Fitting a minibinder to the ribonuclease VapC

How do you cover a protein surface that mixes greasy side chains with charged and polar ones? A binder gains by shielding nonpolar groups from water, but pays for any polar group it buries without a partner. That is the problem at this largely helical site on VapC, a bacterial ribonuclease.

The target sequence is: MIAVDTNILLYVHDPRDARKQRIAMELVNSLDDPALLWQVACEYVAAARKLTPFGLTVAAALDNIHTLRRIWTCCGPTWDVLDEAERLITRYSLSFWDALLVASCLVHGVEKLYTEDFSGYGSIGGVQIVDPFR

We start from this 69-residue minibinder: MTEEERKAYIRRFVEVAREILREKAEKNGGRLSRQTMEIMMFMASVDPEAARLVAEVIRELLEELRRRQ

Here is the predicted structure of the unmutated complex.
């Protein structure tokens, strides 16, 4: 399974960075066995109202997430994800939210995570971390 | 965003969407999957005119692909 972080979904909608928008559009259409992580779905809805100039309503953002739910494998929140995030924080210089994201990948068997953050690690616990914009 | 900037954005977005859809169809034996079409509508969803124009691109491409069969 392959996952993208929240920012990649937001770049798809963002007219302010045409280069990253195109890369994100091509990437999201090319994913083999895509996964929708619970944290990403929640962060997308929370962040969507900040998209300028569009500013999605919560209802519209939820509708967009439901579209992804129909076509992607959904990875739910579990206490095992929190336990794994705790282990990652003791080993790596990750923010809690980044550790939680990688932990979700580990627990659900996601092999690759696309993110422009913390890609300098290359791999964390067998999850390949790839910056799609480099 | 000015009206001019918005129009330019929509043109660029629709052109990129068309290119992606054609490439996906070519790699998929001259077919567009439901998944490809749904993800493209997700991408266009923030702007009603972009969504309308992308839906038109999809319909035109499906007709073109059907004629090639």
């Amino acid at each position: 399974m392959i996952a993208v972080d929240t920012n990649i979904l937001l770049y798809v909608h963002d007219p302010r960075d045409a280069r990253k928008q195109r890369i994100a559009m091509e990437l999201v259409n090319s994913l083999d066995d895509p996964a929708l992580l619970w944290q990403v779905a929640c962060e997308y809805v929370a962040a969507a109202r900040k998209l300028t100039p569009f500013g999605l309503t919560v209802a519209a953002a939820l509708d967009n997430i439901h579209t992804l739910r129909r076509i992607w494998t959904c990875c739910g929140p579990t206490w095992d994800v929190l336990d794994e995030a705790e282990r990652l924080i003791t080993r790596y210089s990750l923010s809690f939210w980044d550790a939680l994201l990688v932990a979700s990948c580990l627990v659900h068997g996601v092999e690759k995570l696309y993110t422009e953050d913390f890609s300098g690690y290359g791999s964390i616990g067998g999850v390949q971390i790839v910056d799609p914009f480099r | 965003m000015t009206e001019e900037e918005r129009k330019a954005y929509i043109r660029r977005f629709v052109e990129v969407a068309r290119e992606i859809l054609r490439e996906k169809a070519e790699k998929n034996g001259g077919r567009l999957s439901r998944q490809t079409m749904e993800i493209m509508m997700f991408m266009a969803s923030v702007d009603p005119e972009a969504a309308r124009l992308v839906a038109e691109v999809i319909r035109e491409l499906l007709e073109e692909l059907r004629r090639r069969q």

All structures and binding changes here are computational predictions, not experimental observations. Each mutant is compared with the parent sequence, meaning the best design so far.

We begin with M43Q, in the binder's second helix, and computed binding goes down. Methionine lies against the target's V12, M25 and V28. Glutamine gives up V28 while adding hydrogen bonds to the target's N29 and the backbone of M25. Those bonds apparently do not repay the cost of putting an amide in a nonpolar patch.

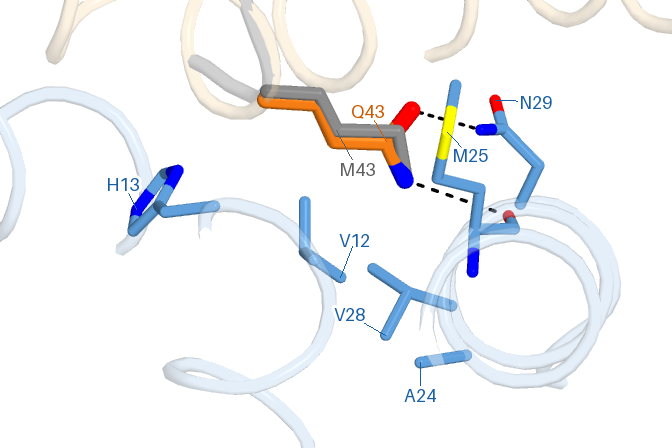
M43Q near target V12, M25, V28 and N29, with the old side chain gray, the new one orange and target residues blue. Each close-up shows one of several predicted models, with close polar atoms joined by dashes; the description keeps to bonds found in a majority of the models.

F13L, in the binder's first helix, is disfavored by the calculation. The phenylalanine ring rests on target M25, whereas leucine only grazes target Q21. Aromatic rings pair well with methionine, and losing that pairing may be the cost.

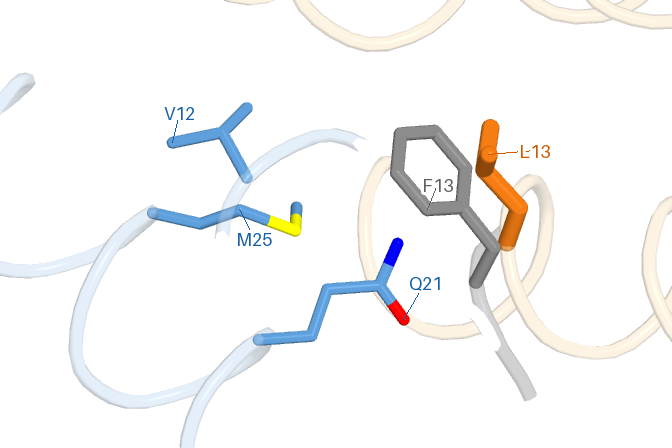
F13L with target V12, Q21 and M25.

E38S, in the second helix, is far inferior by the score. Glutamate forms a salt bridge with target R70 and touches target I71. Serine keeps only I71, and is probably too short to offer the arginine a polar partner.

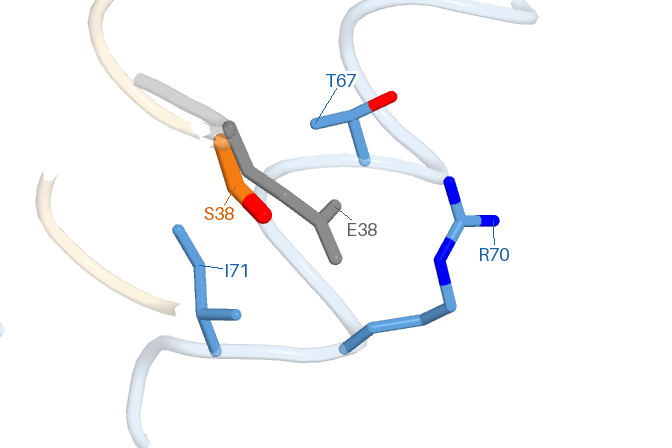
E38S beside target T67, R70 and I71.

F13G is predicted to weaken binding. Without a side chain, the position has no lasting contact with the target, and binder Y9 loses its hold on target Q21 and F54. Glycine may also loosen the helix.

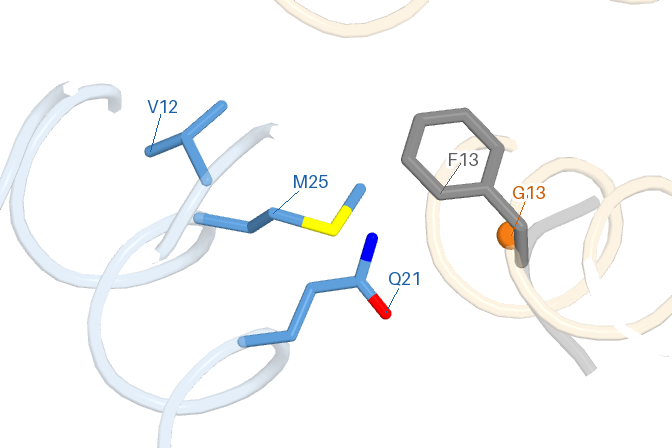
F13G near target V12, Q21 and M25.

With F42M, in the second helix, computed binding goes up sharply. Phenylalanine touches the target's L9, H13, Y44, N64 and L68. Methionine keeps N64 and L68, adds T67 and leaves the rest. Its flexible chain may settle against this target helix more comfortably than a rigid ring, even though it reaches less of the target. F42M joins the parent sequence.

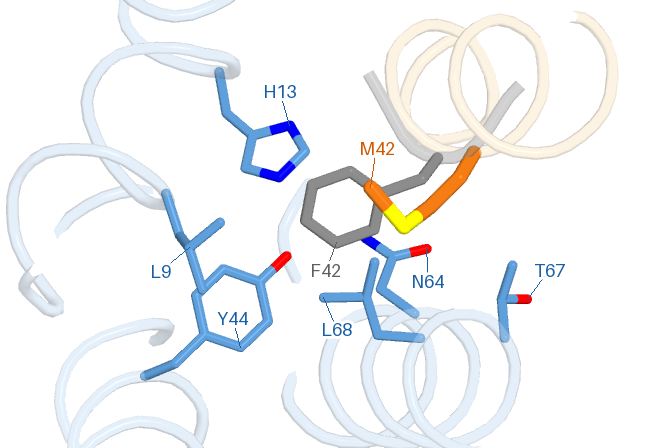
F42M among target L9, H13, Y44, N64, T67 and L68.

On this new parent, F13L is strongly disfavored by the calculation. This time leucine does reach target M25, as the ring does, so the contacts alone do not explain the drop. A branched side chain may be a poor substitute for a flat aromatic face.

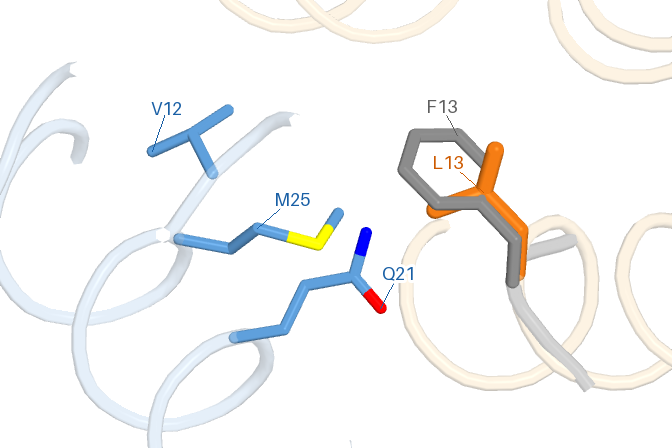
F13L alongside target V12, Q21 and M25.

V46A, in the loop after the second helix, leaves computed binding about level. Valine meets the target's H13, G55 and L56, and alanine retains just L56. The additional valine contacts seem to matter little, but the parent sequence stays as it is.

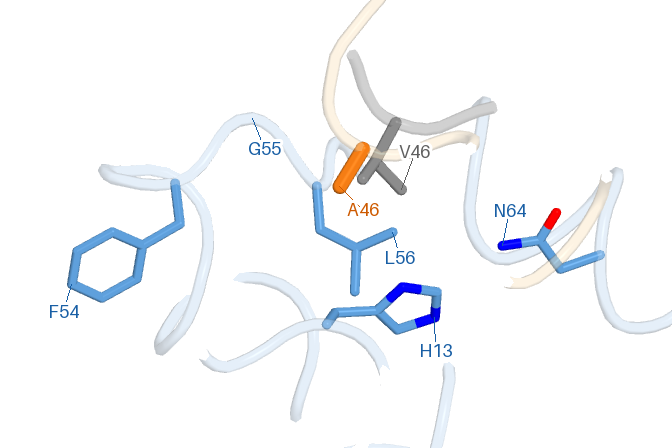
V46A near target H13, G55 and L56.

I20M, in the first helix, is predicted to weaken binding greatly. Isoleucine spans the target's M25, E26 and N29, while methionine lets go of N29. The compact, branched shape probably fills this spot better than a mobile chain.

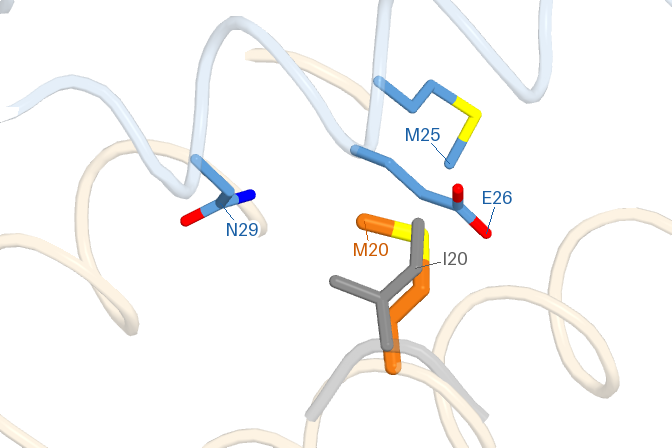
I20M with target M25, E26 and N29.

A17M, a turn earlier in that helix, is far inferior by the score. Alanine hardly reaches target M25, and methionine makes full contact with it. Elsewhere, binder M40 gains target N29 and binder V46 loses target H13. The extra bulk may crowd the binder's neighboring side chains and shift the fit.

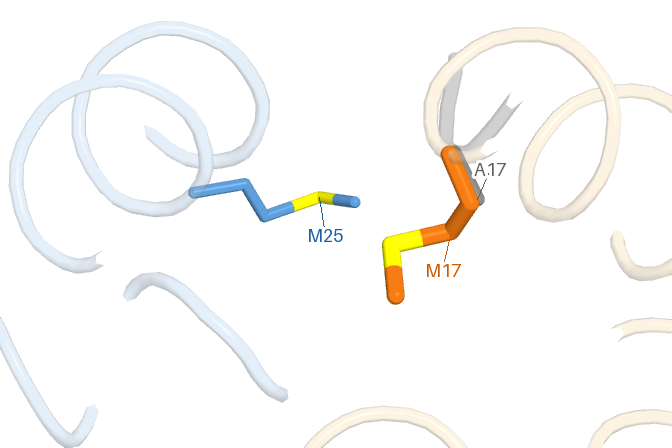
A17M beside target M25.

With E38F, computed binding goes down steeply. In this parent, glutamate leans on target I71, whereas the ring merely skims the target's T67, R70 and I71. We seem to have traded a polar group for a large hydrophobe that finds no seat.

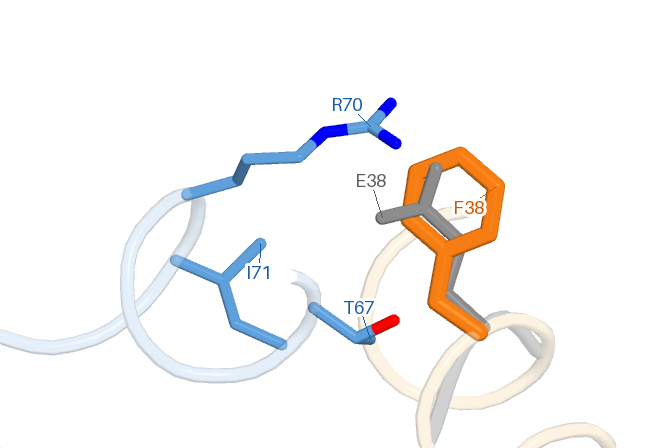
E38F near target T67, R70 and I71.

The calculation disfavors M43V. Valine keeps target V12 and M25 but falls short of V28. Binder I39 picks up that contact without rescuing the mutant, which suggests that position 43 needs reach as well as nonpolar character.

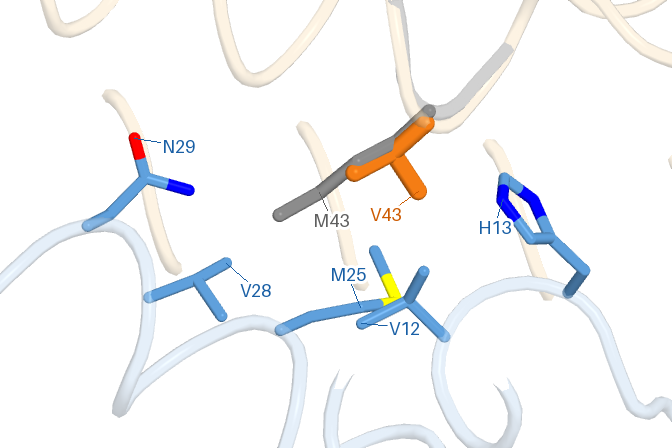
M43V among target V12, M25 and V28.

V16L, in the first helix, is inferior by the score. Both side chains sit against the target's R22 and M25, so the contacts offer no explanation. Leucine may simply be too large for the space.

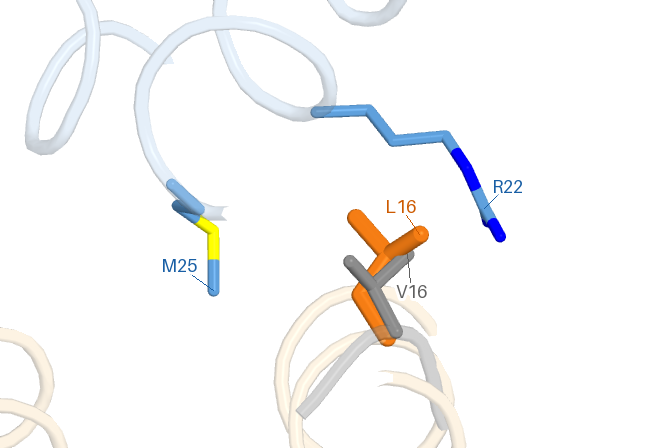
V16L with target R22 and M25.

M43A is predicted to weaken binding substantially. Where methionine covers the target's V12, M25 and V28, alanine only brushes target V12 and H13. The penalty exceeds those for valine and glutamine, consistent with leaving more of the patch unfilled.

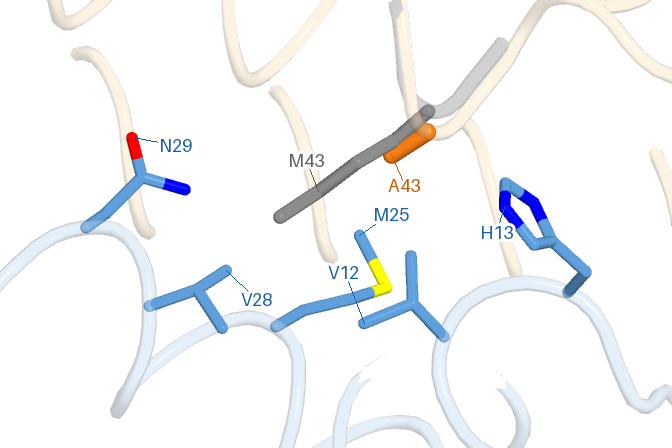
M43A near target V12, H13, M25 and V28.

E38Q is about equal to the parent by the score. Glutamate's contact with target I71 gives way to light touches on target T67 and I71, and binder S45 loses its hydrogen bond to target N64. A negative charge thus appears dispensable in this background. The mutation is not carried forward.

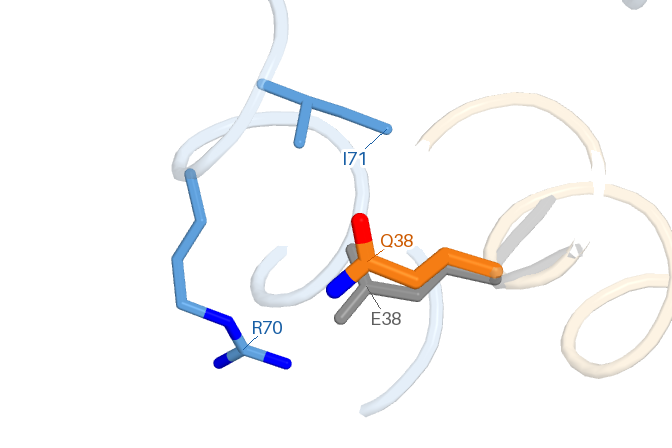
E38Q beside target R70 and I71.

For F13Q, computed binding goes far down. Glutamine still meets target M25, although binder Y9 loses its hydrogen bond to target Q21. Taken with leucine and glycine, this suggests that the aromatic ring itself matters.

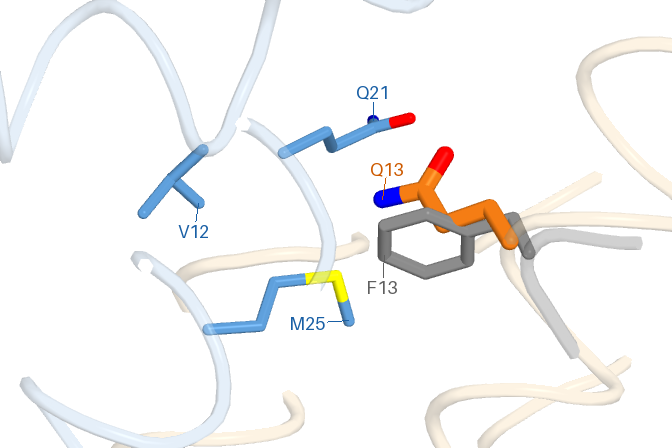
F13Q with target V12, Q21 and M25.

E38D is neither favored nor disfavored by the calculation. Aspartate exchanges the contact with target I71 for a salt bridge to target R70, and the parent keeps glutamate. Acids and an amide all serve here, perhaps because each carries a polar group farther out than serine can.

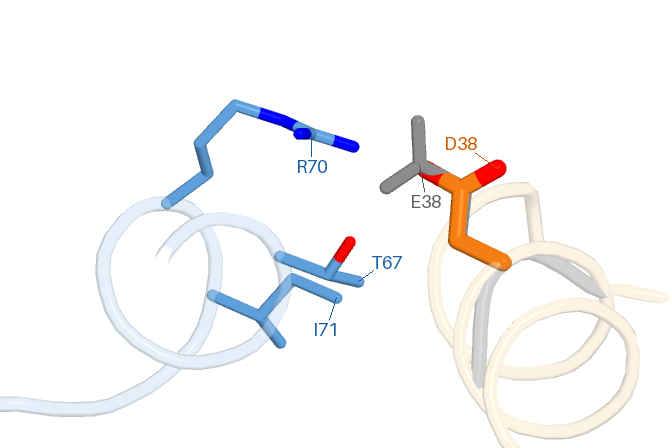
E38D alongside target T67, R70 and I71.

M42I is predicted to weaken binding. Isoleucine touches the same target residues as methionine, N64, T67 and L68, so the difference presumably lies in shape. Like phenylalanine, it is less able to adapt than an unbranched chain.

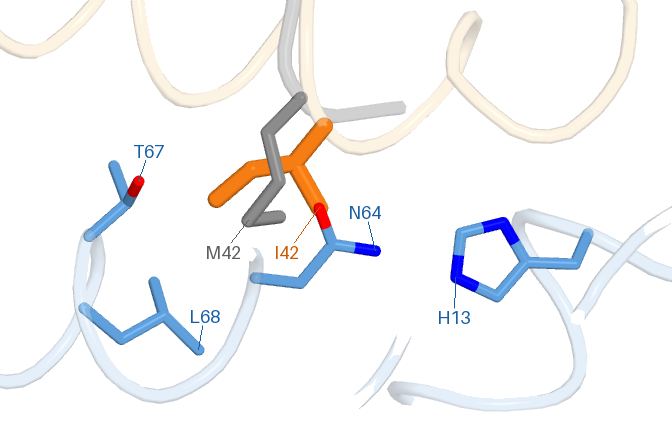
M42I among target N64, T67 and L68.

Y9N, in the first helix, is predicted to strengthen binding. Tyrosine rests on target P15 and hydrogen-bonds to target Q21. Asparagine keeps only P15, but binder R12 now makes a hydrogen bond to that proline's backbone. Removing the large ring may give the arginine room to approach. Y9N joins the parent sequence.

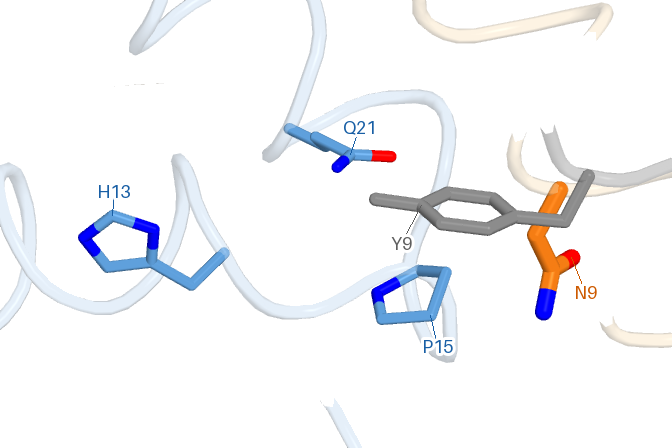
Y9N near target H13, P15 and Q21.

The best design therefore carries F42M and Y9N. It is far superior to the start by the score, and its interface is predicted with confidence.

Its sequence is: MTEEERKANIRRFVEVAREILREKAEKNGGRLSRQTMEIMMMMASVDPEAARLVAEVIRELLEELRRRQ

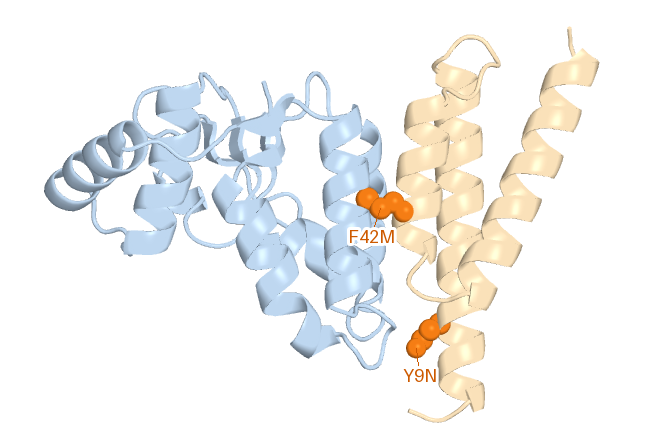
The whole final complex, with the target pale blue, the binder pale orange and the side chains from F42M and Y9N as orange spheres.

So what does this target want from a binder? The predictions favor a closely fitted nonpolar cover over target M25, built from an aromatic ring at binder position 13, compact branched side chains at 16 and 20, and a methionine at 43 that also reaches target V12 and V28. They favor another flexible methionine at 42, against target N64, T67 and L68. Near target P15, they prefer asparagine to tyrosine at binder position 9, with binder R12 bonding to the target backbone.

Binder position 38, where the final design's glutamate pairs with target R70, also accepts aspartate or glutamine, and position 46 tolerates alanine. The calculations argue against serine or phenylalanine at 38, added bulk at 16 or 17, methionine at 20, loss of the ring at 13, a stiffer residue at 42, and a shorter or polar one at 43. Across this site, they seem to reward the shape and chemistry of a side chain more than how much of the target it touches.